# Swaps in an antibody Fv against a Paenibacillus DUF1492 domain-containing protein

Target, a DUF1492 domain-containing protein from Paenibacillus: MYSQMEDIGQDTMFDVDNRLIICKLLEGLSSSVGREILLKLYIKDQKEAEVARELNISQQAVNRWKNKMLKELSQMLRSAN

Starting Fv, with each chain numbered sequentially: VH: QVQLLESGAVLARPGTSVKISCKASGFTFKRRNIHWVKQRPGQGLEWIGGNALRKGISMYDPKFQGRVTITADTSTSTVFMELSSLRSEDTAVYYCARGIGFVFDYWGQGTLVTVSS VL: DIQMTQSPSSLSASVGDRVTITCKASQDIYRFFSWYQQKPEKAPKSLIYYAGLLEDGVPSRFSGSGSGTDYTLTISSLQPEDFATYYCLQLVQRSQTFGGGTKVEIK

The predicted pose of the binder on its target:
Amino acid sequence: MYSQMEDIGQDTMFDVDNRLIICKLLEGLSSSVGREILLKLYIKDQKEAEVARELNISQQAVNRWKNKMLKELSQMLRSAN
Amino acid sequence: QVQLLESGAVLARPGTSVKISCKASGFTFKRRNIHWVKQRPGQGLEWIGGNALRKGISMYDPKFQGRVTITADTSTSTVFMELSSLRSEDTAVYYCARGIGFVFDYWGQGTLVTVSS
Amino acid sequence: DIQMTQSPSSLSASVGDRVTITCKASQDIYRFFSWYQQKPEKAPKSLIYYAGLLEDGVPSRFSGSGSGTDYTLTISSLQPEDFATYYCLQLVQRSQTFGGGTKVEIK
């Protein structure tokens, strides 16, 4: 799951199928704020403090959203297989 | 702070080659792809190709295949684009850009290549 | 390859107008899609990634929407600094494709 997020952040020009799977999982997340936090952290390579400042929330809240969304992705990936 | 610094303008003759550079700083060089984009005077943006630094491979638009080579030197955090068999239509500004998933988020200042007839 | 049809190619508008620019892809691009602003003699600037997420420092009057094949950039109240050329980009396939551009001019 973390490595799949890392792959999409690498602009994987050659792994279209893996990108499509991750994009579909991102669409299935329960929260648009949580999705945005994952995209900023893993794709834009931003630090949690930086994301917190941009979204006007605490750094602790960013960390909680991150962990919640990663758990959702892991559960969805396991169910899809 | 992410920065992409391109080499200076080039004046070249038809039939020759040009090699331009893009020096990256402010991010982990190996984890990101560097792309090249062409813009002729008064025209739109055109993707040339990219280097997947983590994989050590390059990919090109078919229109440029065989004439363009994109390489990287990880020791200097620099990506190069070499364009051969230059023609007048190759007169353009050439941008390098950092690719991250869904976006080219940082761009170099552009390198003007002028091919004189 | 995926073709990107951007429209209109140019438009004239006044400060305060609502401006809408569209890009249509020849096949589904799954929100692997971004918008760029370019002013004369300058490099393009990233505005929006993942079809609708604003880059840091981009004013909230800019918004992006869409999914599948149809994507839209909206400027809710045009400002003097927004007169520029706008490009869309798809990043689904190995060969990335820009739209043809939309020049936004002062009326």

Every binding outcome here is computed from the interface of a predicted structure, and neither structures nor outcomes are measured.

## Heavy-chain R to A at position 54, light-chain Y to P at position 50

What happens when CDR-H2 and CDR-L2 each lose a large side chain?

Computed binding goes down sharply against the template, the best design so far, which for now is the starting Fv. Heavy-chain R54 normally pairs with target D7 and rests on Q10, while light-chain Y50 covers target R35 and L39. Alanine lacks the charge and proline the aromatic surface, but no reliable pose emerges to show which matters.

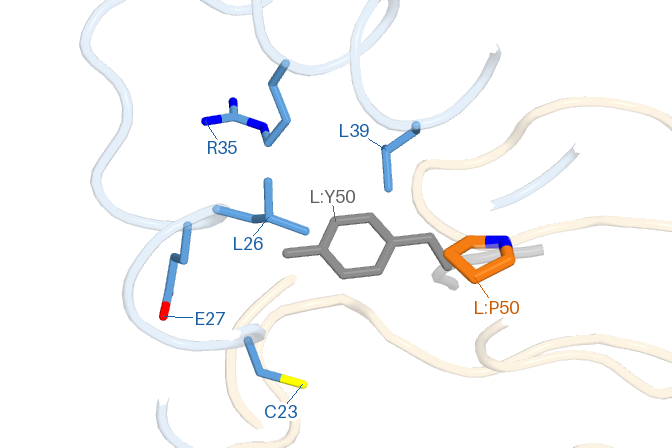
Light-chain Y to P at position 50 near target R35 and L39, with the old side chain gray, the new one orange and target residues blue. Here and below, any dashes link polar atoms that lie close in one sampled model; the description keeps to bonds found in a majority of the models.

## Heavy-chain G to S at position 101 and F to L at position 102

How do neighboring swaps in CDR-H3 fare?

They are predicted to be harmless, and the template stands. Serine hydrogen-bonds to the backbone of target I8, which glycine only grazes. Leucine retains target I43 but gives up the ring's packing on I8 and L39, so gain and loss may cancel.

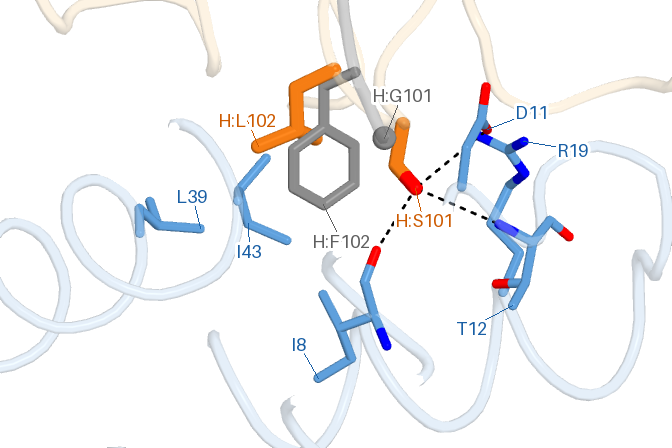
Heavy-chain G to S at position 101 and F to L at position 102, with target I8, L39 and I43.

## Light-chain R to N at position 31 and Y to E at position 50

What follows from making CDR-L1 and CDR-L2 more negative?

This variant is expected to reduce affinity greatly and is dropped. No dependable structure results. The swaps remove light-chain R31's salt bridge to target E27 and replace the Y50 ring with an acid, plausibly a poor match for an area containing target E27 and L39.

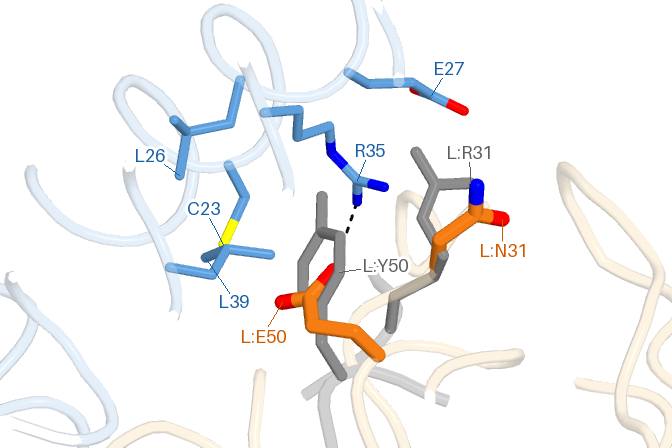
Light-chain R to N at position 31 and Y to E at position 50, with target E27, R35 and L39.

## Light-chain V to M at position 92

What does a longer side chain do in CDR-L3?

It is expected to enhance affinity, and this variant becomes the template. Valine offers a backbone hydrogen bond to target R19, whereas methionine packs against R19 and L20. Its flexible, nonpolar length probably reaches helix surface that valine cannot.

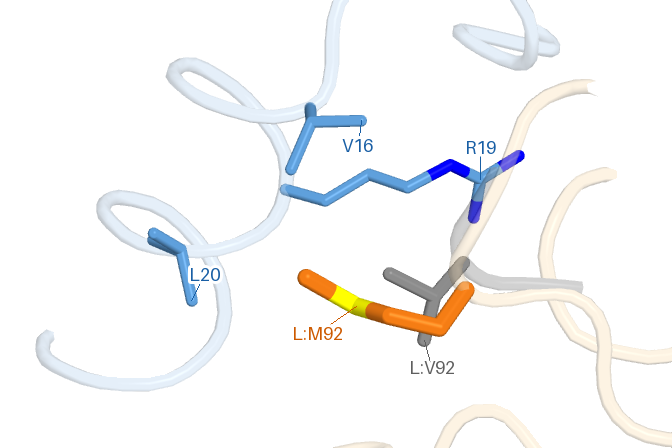
Light-chain V to M at position 92, with target V16, R19 and L20.

## Light-chain F to L at position 32 and R to Y at position 94

How does losing a ring in CDR-L1 and gaining one in CDR-L3 turn out?

Computed binding holds steady, so neither swap is kept. Position 32 trades packing on target R19 for C23. Tyrosine settles on target M13, which arginine only brushes, while light-chain Y30 loses C23. The contacts seem redistributed rather than improved.

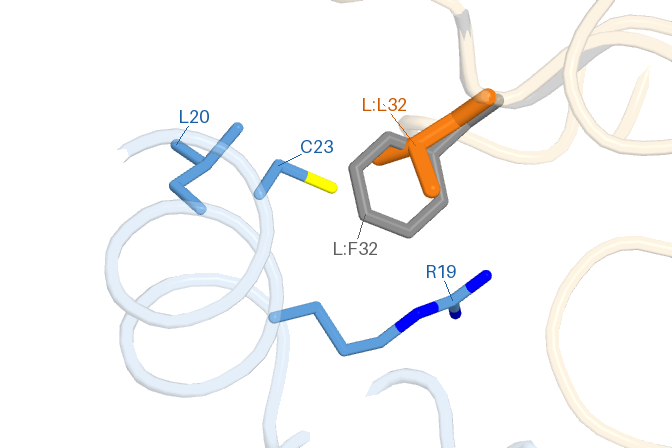
Light-chain F to L at position 32, with target R19, L20 and C23.

## Heavy-chain N to T at position 33, light-chain Q to F at position 93

What comes of replacing amides in CDR-H1 and CDR-L3?

Computed binding goes up, and both swaps enter the template. Threonine exchanges asparagine's hydrogen bond to target D11 for packing on M13. Phenylalanine lies against target V16, which glutamine hardly reaches, and heavy-chain H35 and W47 gain target F14. Better coverage of this nonpolar stretch is a likely reason, though neither swap is tested alone.

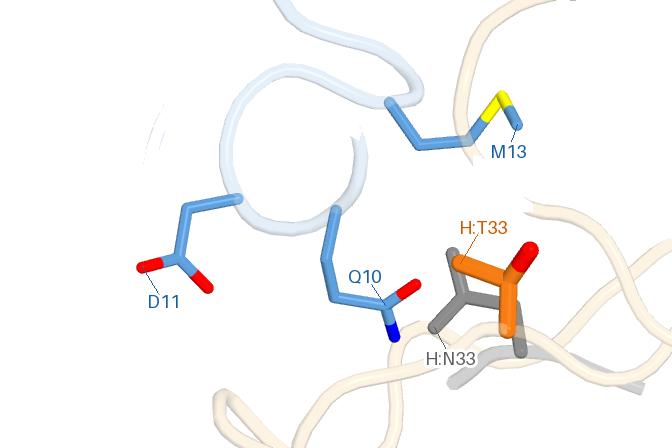
Heavy-chain N to T at position 33, with target Q10, D11 and M13.

## Heavy-chain G to F at position 50, light-chain L to W at position 91 and Q to I at position 96

What does added hydrophobic bulk do in CDR-H2 and CDR-L3?

It is predicted to be very harmful, leaving the template unchanged. Heavy-chain G50 and light-chain Q96 sit at the edge of target F14, and light-chain L91 bonds to target R19 through its backbone. Large rings may crowd this area, but without a trustworthy pose that remains a guess.

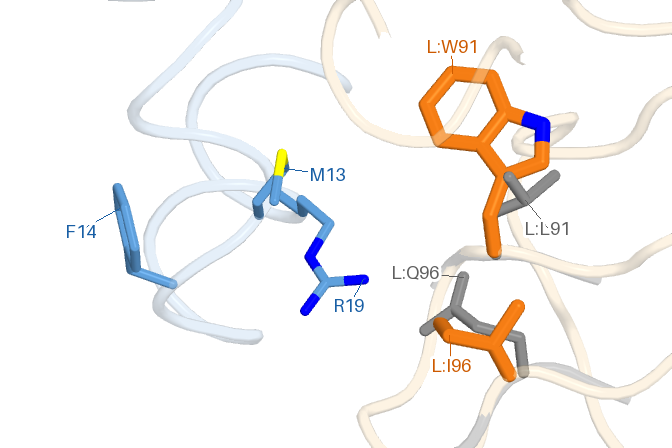
Light-chain L to W at position 91 and Q to I at position 96, with target M13, F14 and R19.

## Heavy-chain M to Q at position 59, light-chain M to S at position 92 and F to L at position 93

How do a polar swap in CDR-H2 and smaller CDR-L3 residues fare?

Together they are expected to reduce affinity and are discarded. Glutamine still packs on target F14, and leucine keeps target V16 while adding L20. Serine, however, loses methionine's packing on target R19 and L20. That is a plausible cause, given methionine's earlier predicted benefit, although heavy-chain H35 and W47 also leave target F14.

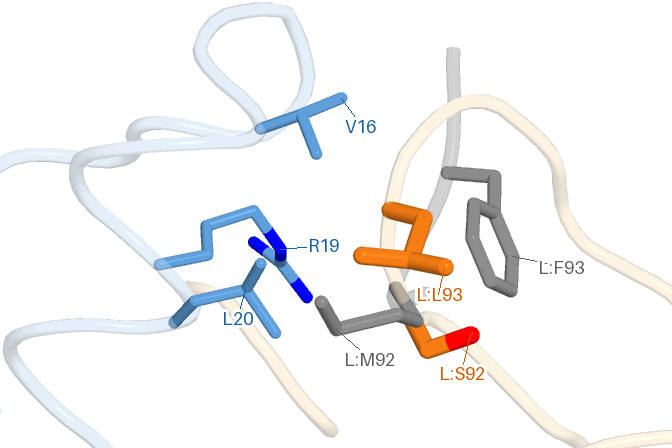
Light-chain M to S at position 92 and F to L at position 93, with target V16, R19 and L20.

## Light-chain F to W at position 32 and R to Y at position 94

What if CDR-L1 takes a bigger ring alongside tyrosine in CDR-L3?

Computed binding goes down, and the template stays. Tryptophan keeps phenylalanine's packing on target R19, adding a hydrogen bond to its backbone and contact with I22. Tyrosine finds no stable partner, whereas arginine in this template rests on target F14. Heavy-chain H35 and W47 lose F14 too, which may outweigh the gains.

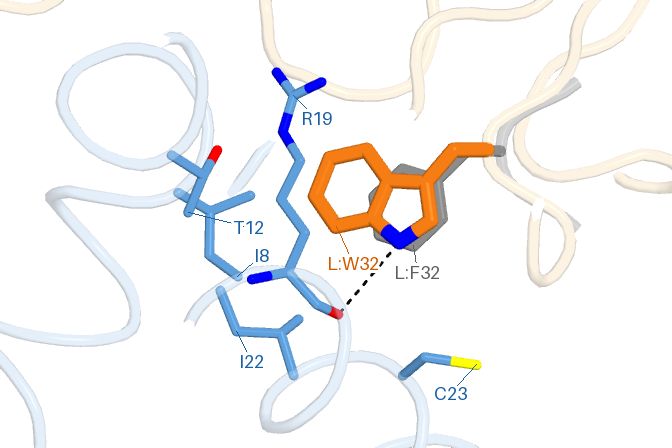
Light-chain F to W at position 32, with target R19, I22 and C23.

## Light-chain L to V at position 53 and R to L at position 94

What is the effect of shortening residues in CDR-L2 and CDR-L3?

The pair is predicted to be harmful and is set aside. Valine keeps target E36 but loses L39, while leucine packs on target F14 as arginine does. Elsewhere, heavy-chain R54 loses its salt bridge to target D11, and light-chain Y49 its hydrogen bond to target K40. The cost cannot be assigned to either swap.

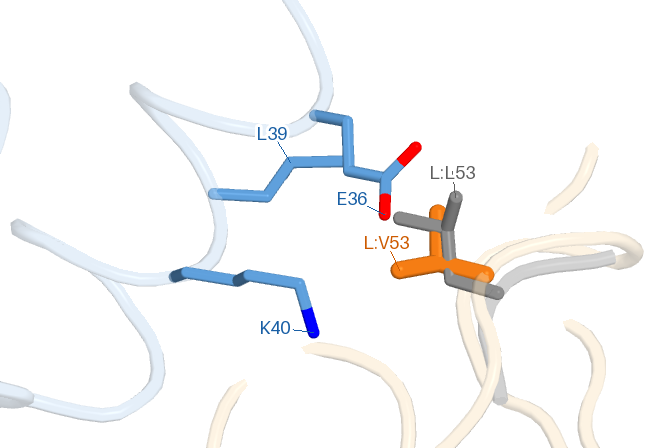
Light-chain L to V at position 53, with target E36, L39 and K40.

## Heavy-chain R to K at position 32, light-chain L to I at position 54

Do conservative swaps in CDR-H1 and CDR-L2 matter?

Computed binding barely moves, and the template remains. Lysine preserves the salt bridge to target D45 but drops arginine's hydrogen bond to the I43 backbone, suggesting that charge is the main need here. Isoleucine, like leucine, only skims target K40.

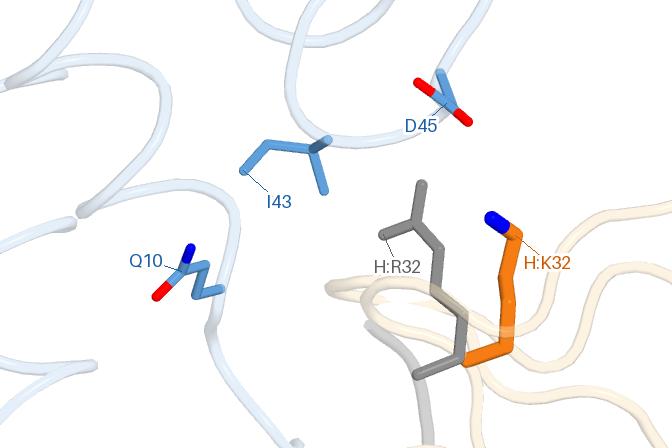
Heavy-chain R to K at position 32, with target Q10, I43 and D45.

## Heavy-chain R to K at position 31 and I to T at position 100

How do lysine in CDR-H1 and threonine in CDR-H3 fare together?

They are expected to enhance affinity, and both join the template. Lysine maintains the salt bridge to target D45 without arginine's packing on Q10. Threonine, branched like isoleucine but smaller, keeps target I43 and releases K44. Heavy-chain F102 gains target L26, perhaps reflecting better seating of the loop, but the contacts do not clearly explain the result.

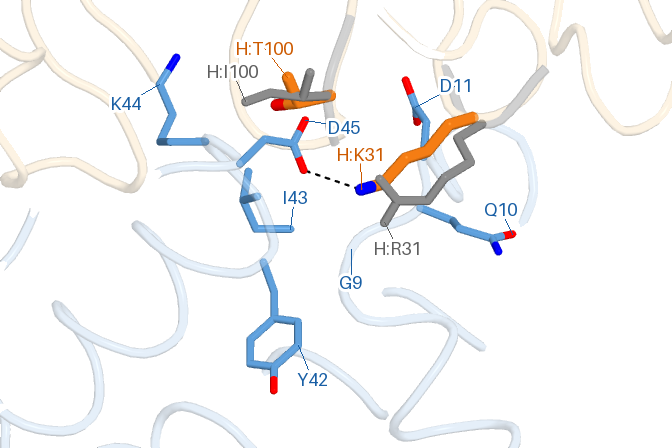
Heavy-chain R to K at position 31 and I to T at position 100, with target Q10, I43, K44 and D45.

## Heavy-chain F to P at position 102, light-chain E to V at position 55

What follows from proline in CDR-H3 and a lost acid in CDR-L2?

Computed binding goes down steeply, so the variant is rejected. Phenylalanine spans target L26, L39 and I43, while proline scarcely meets I43 and may also constrain the loop. Valine cannot reproduce glutamate's salt bridge to target K44. Either loss could be costly.

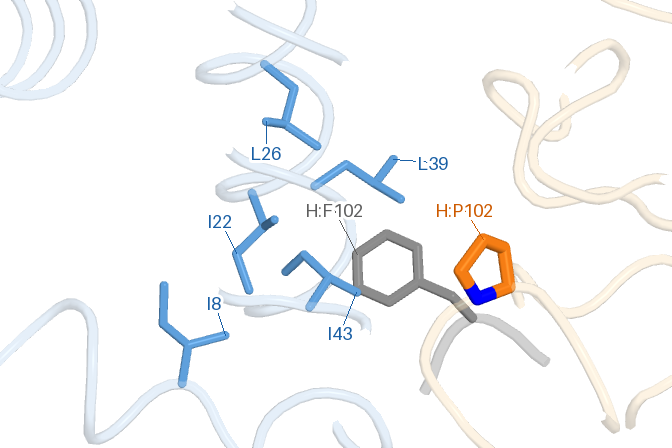
Heavy-chain F to P at position 102, with target L26, L39 and I43.

## Heavy-chain A to D at position 52, light-chain L to V at position 53 and F to Y at position 93

What happens with an acid in CDR-H2 and modest swaps in CDR-L2 and CDR-L3?

The combination is predicted to be helpful and becomes the template. Aspartate adds target M13 to alanine's contact with F14. Valine and tyrosine retain target E36 and V16 respectively, and light-chain Y50 gains target E27. Extra packing may contribute, but no swap earns individual credit. V53 also appears in an earlier variant with lower computed binding, so context seems to matter.

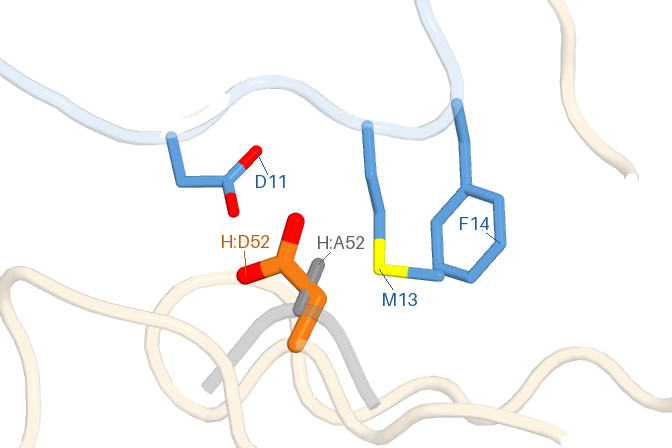
Heavy-chain A to D at position 52, with target D11, M13 and F14.

## Heavy-chain D to M at position 52, light-chain Y to F at position 93

What changes when these CDR-H2 and CDR-L3 sites become less polar?

The swaps are predicted to be harmless but are not adopted. Methionine keeps target M13 and loses F14, while either ring covers target V16. Neither the aspartate's charge nor the tyrosine's hydroxyl appears essential.

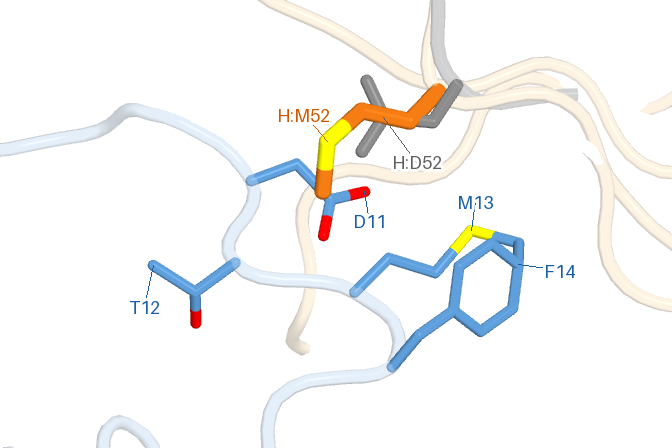
Heavy-chain D to M at position 52, with target M13 and F14.

## Heavy-chain T to N at position 33 and D to N at position 105, light-chain Y to H at position 50

How do asparagines in CDR-H1 and CDR-H3 combine with histidine in CDR-L2?

They are expected to reduce affinity substantially, and the template stands. Heavy-chain N33 preserves threonine's contacts with target D11 and M13, but uncharged N105 loses the salt bridge to target K44. Tyrosine packs on target L26, E27, R35 and L39 and hydrogen-bonds to E27, whereas histidine retains only L39. The losses at positions 105 and 50 are the likelier causes.

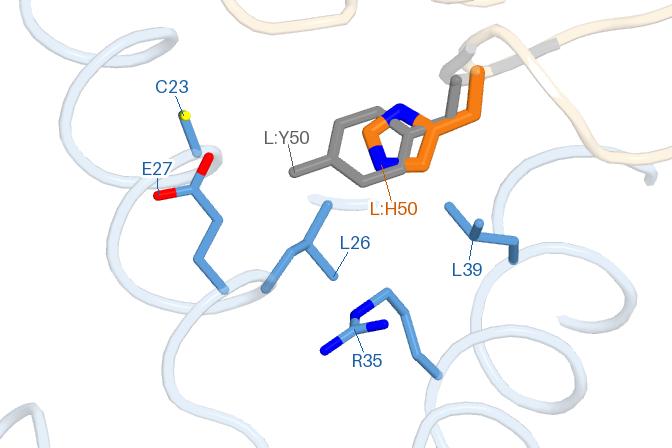
Light-chain Y to H at position 50, with target L26, E27, R35 and L39.

## Heavy-chain T to N at position 100, light-chain F to L at position 32 and Y to R at position 49

What results from changing CDR-H3, CDR-L1 and the light-chain framework together?

This variant is predicted to be severely harmful and is dropped. It yields no credible pose. In the template, heavy-chain T100 packs on target I43, light-chain F32 on target R19, I22 and C23, and light-chain Y49 on target L39 and K44. Since leucine at position 32 is tolerated earlier, suspicion falls more on the other swaps, particularly an arginine that could repel target K44.

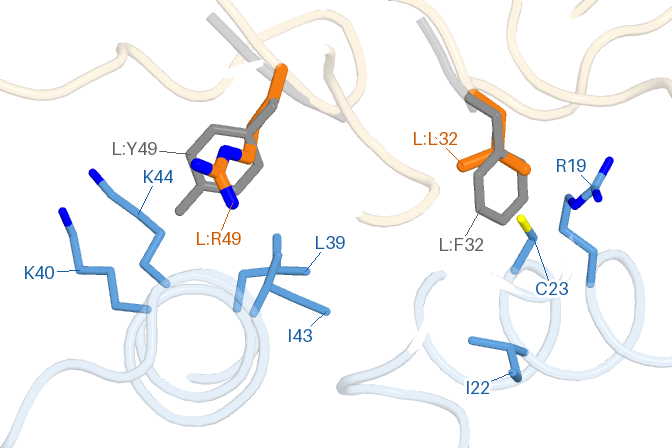
Light-chain F to L at position 32 and Y to R at position 49, with target R19, C23, L39 and K44.

## Light-chain R to H at position 31

How does histidine compare with arginine in CDR-L1?

Computed binding is essentially unchanged, and the template keeps arginine. Histidine packs against target E27 in place of the salt bridge, so that bridge seems dispensable. This hints that glutamate at light-chain position 50 is the bigger problem in the earlier variant that changes both sites.

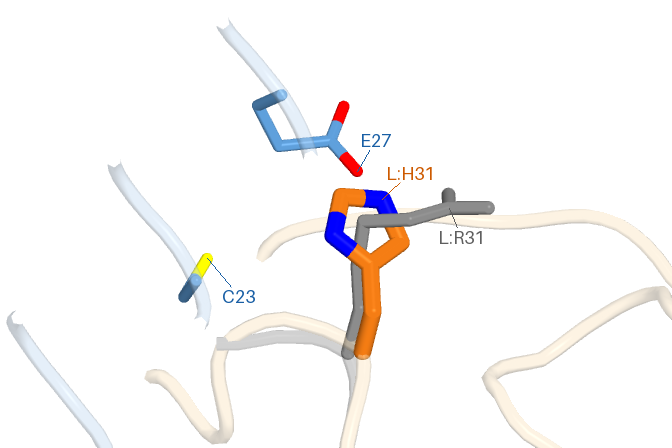
Light-chain R to H at position 31, with target C23 and E27.

## The resulting design

The best design carries heavy-chain K31, T33, D52 and T100 with light-chain V53, M92 and Y93. Its modelled interface is confident, and its computed binding is far above that of the starting Fv.

Final Fv: VH: QVQLLESGAVLARPGTSVKISCKASGFTFKKRTIHWVKQRPGQGLEWIGGNDLRKGISMYDPKFQGRVTITADTSTSTVFMELSSLRSEDTAVYYCARGTGFVFDYWGQGTLVTVSS VL: DIQMTQSPSSLSASVGDRVTITCKASQDIYRFFSWYQQKPEKAPKSLIYYAGVLEDGVPSRFSGSGSGTDYTLTISSLQPEDFATYYCLQLMYRSQTFGGGTKVEIK

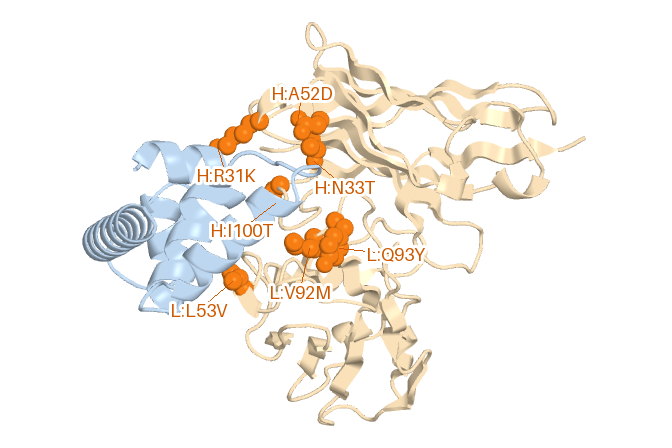
The final complex, with the target pale blue, the binder pale orange and side chains that differ from the start as orange spheres.

## What this target wants from a binder

The predictions favor broad packing across the target's helices. Light-chain Y50 and Y49 and heavy-chain F102 together cover target L26, L39 and I43, with leucine apparently tolerated at position 102. Light-chain M92, the only individually demonstrated gain in computed binding, supplies a long nonpolar side chain for target R19 and L20. Beside it, F or Y at position 93 suits target V16, and light-chain F32 lies over target R19, I22 and C23.

At the target's D11 to F14 loop, the models favor compact heavy-chain T33 and continued coverage of M13 and F14. They also favor complementary charges: R or K at heavy-chain positions 31 and 32 for target D45, and acidic heavy-chain D105 and light-chain E55 for target K44.

The predictions argue against replacing light-chain Y50, shrinking light-chain M92 to serine, putting proline at heavy-chain position 102, or adding large rings at heavy-chain position 50 and light-chain position 91. They likewise disfavor removing the acids near target K44 or placing arginine beside it. Each of these warnings comes from combined swaps, so the individual costs remain uncertain.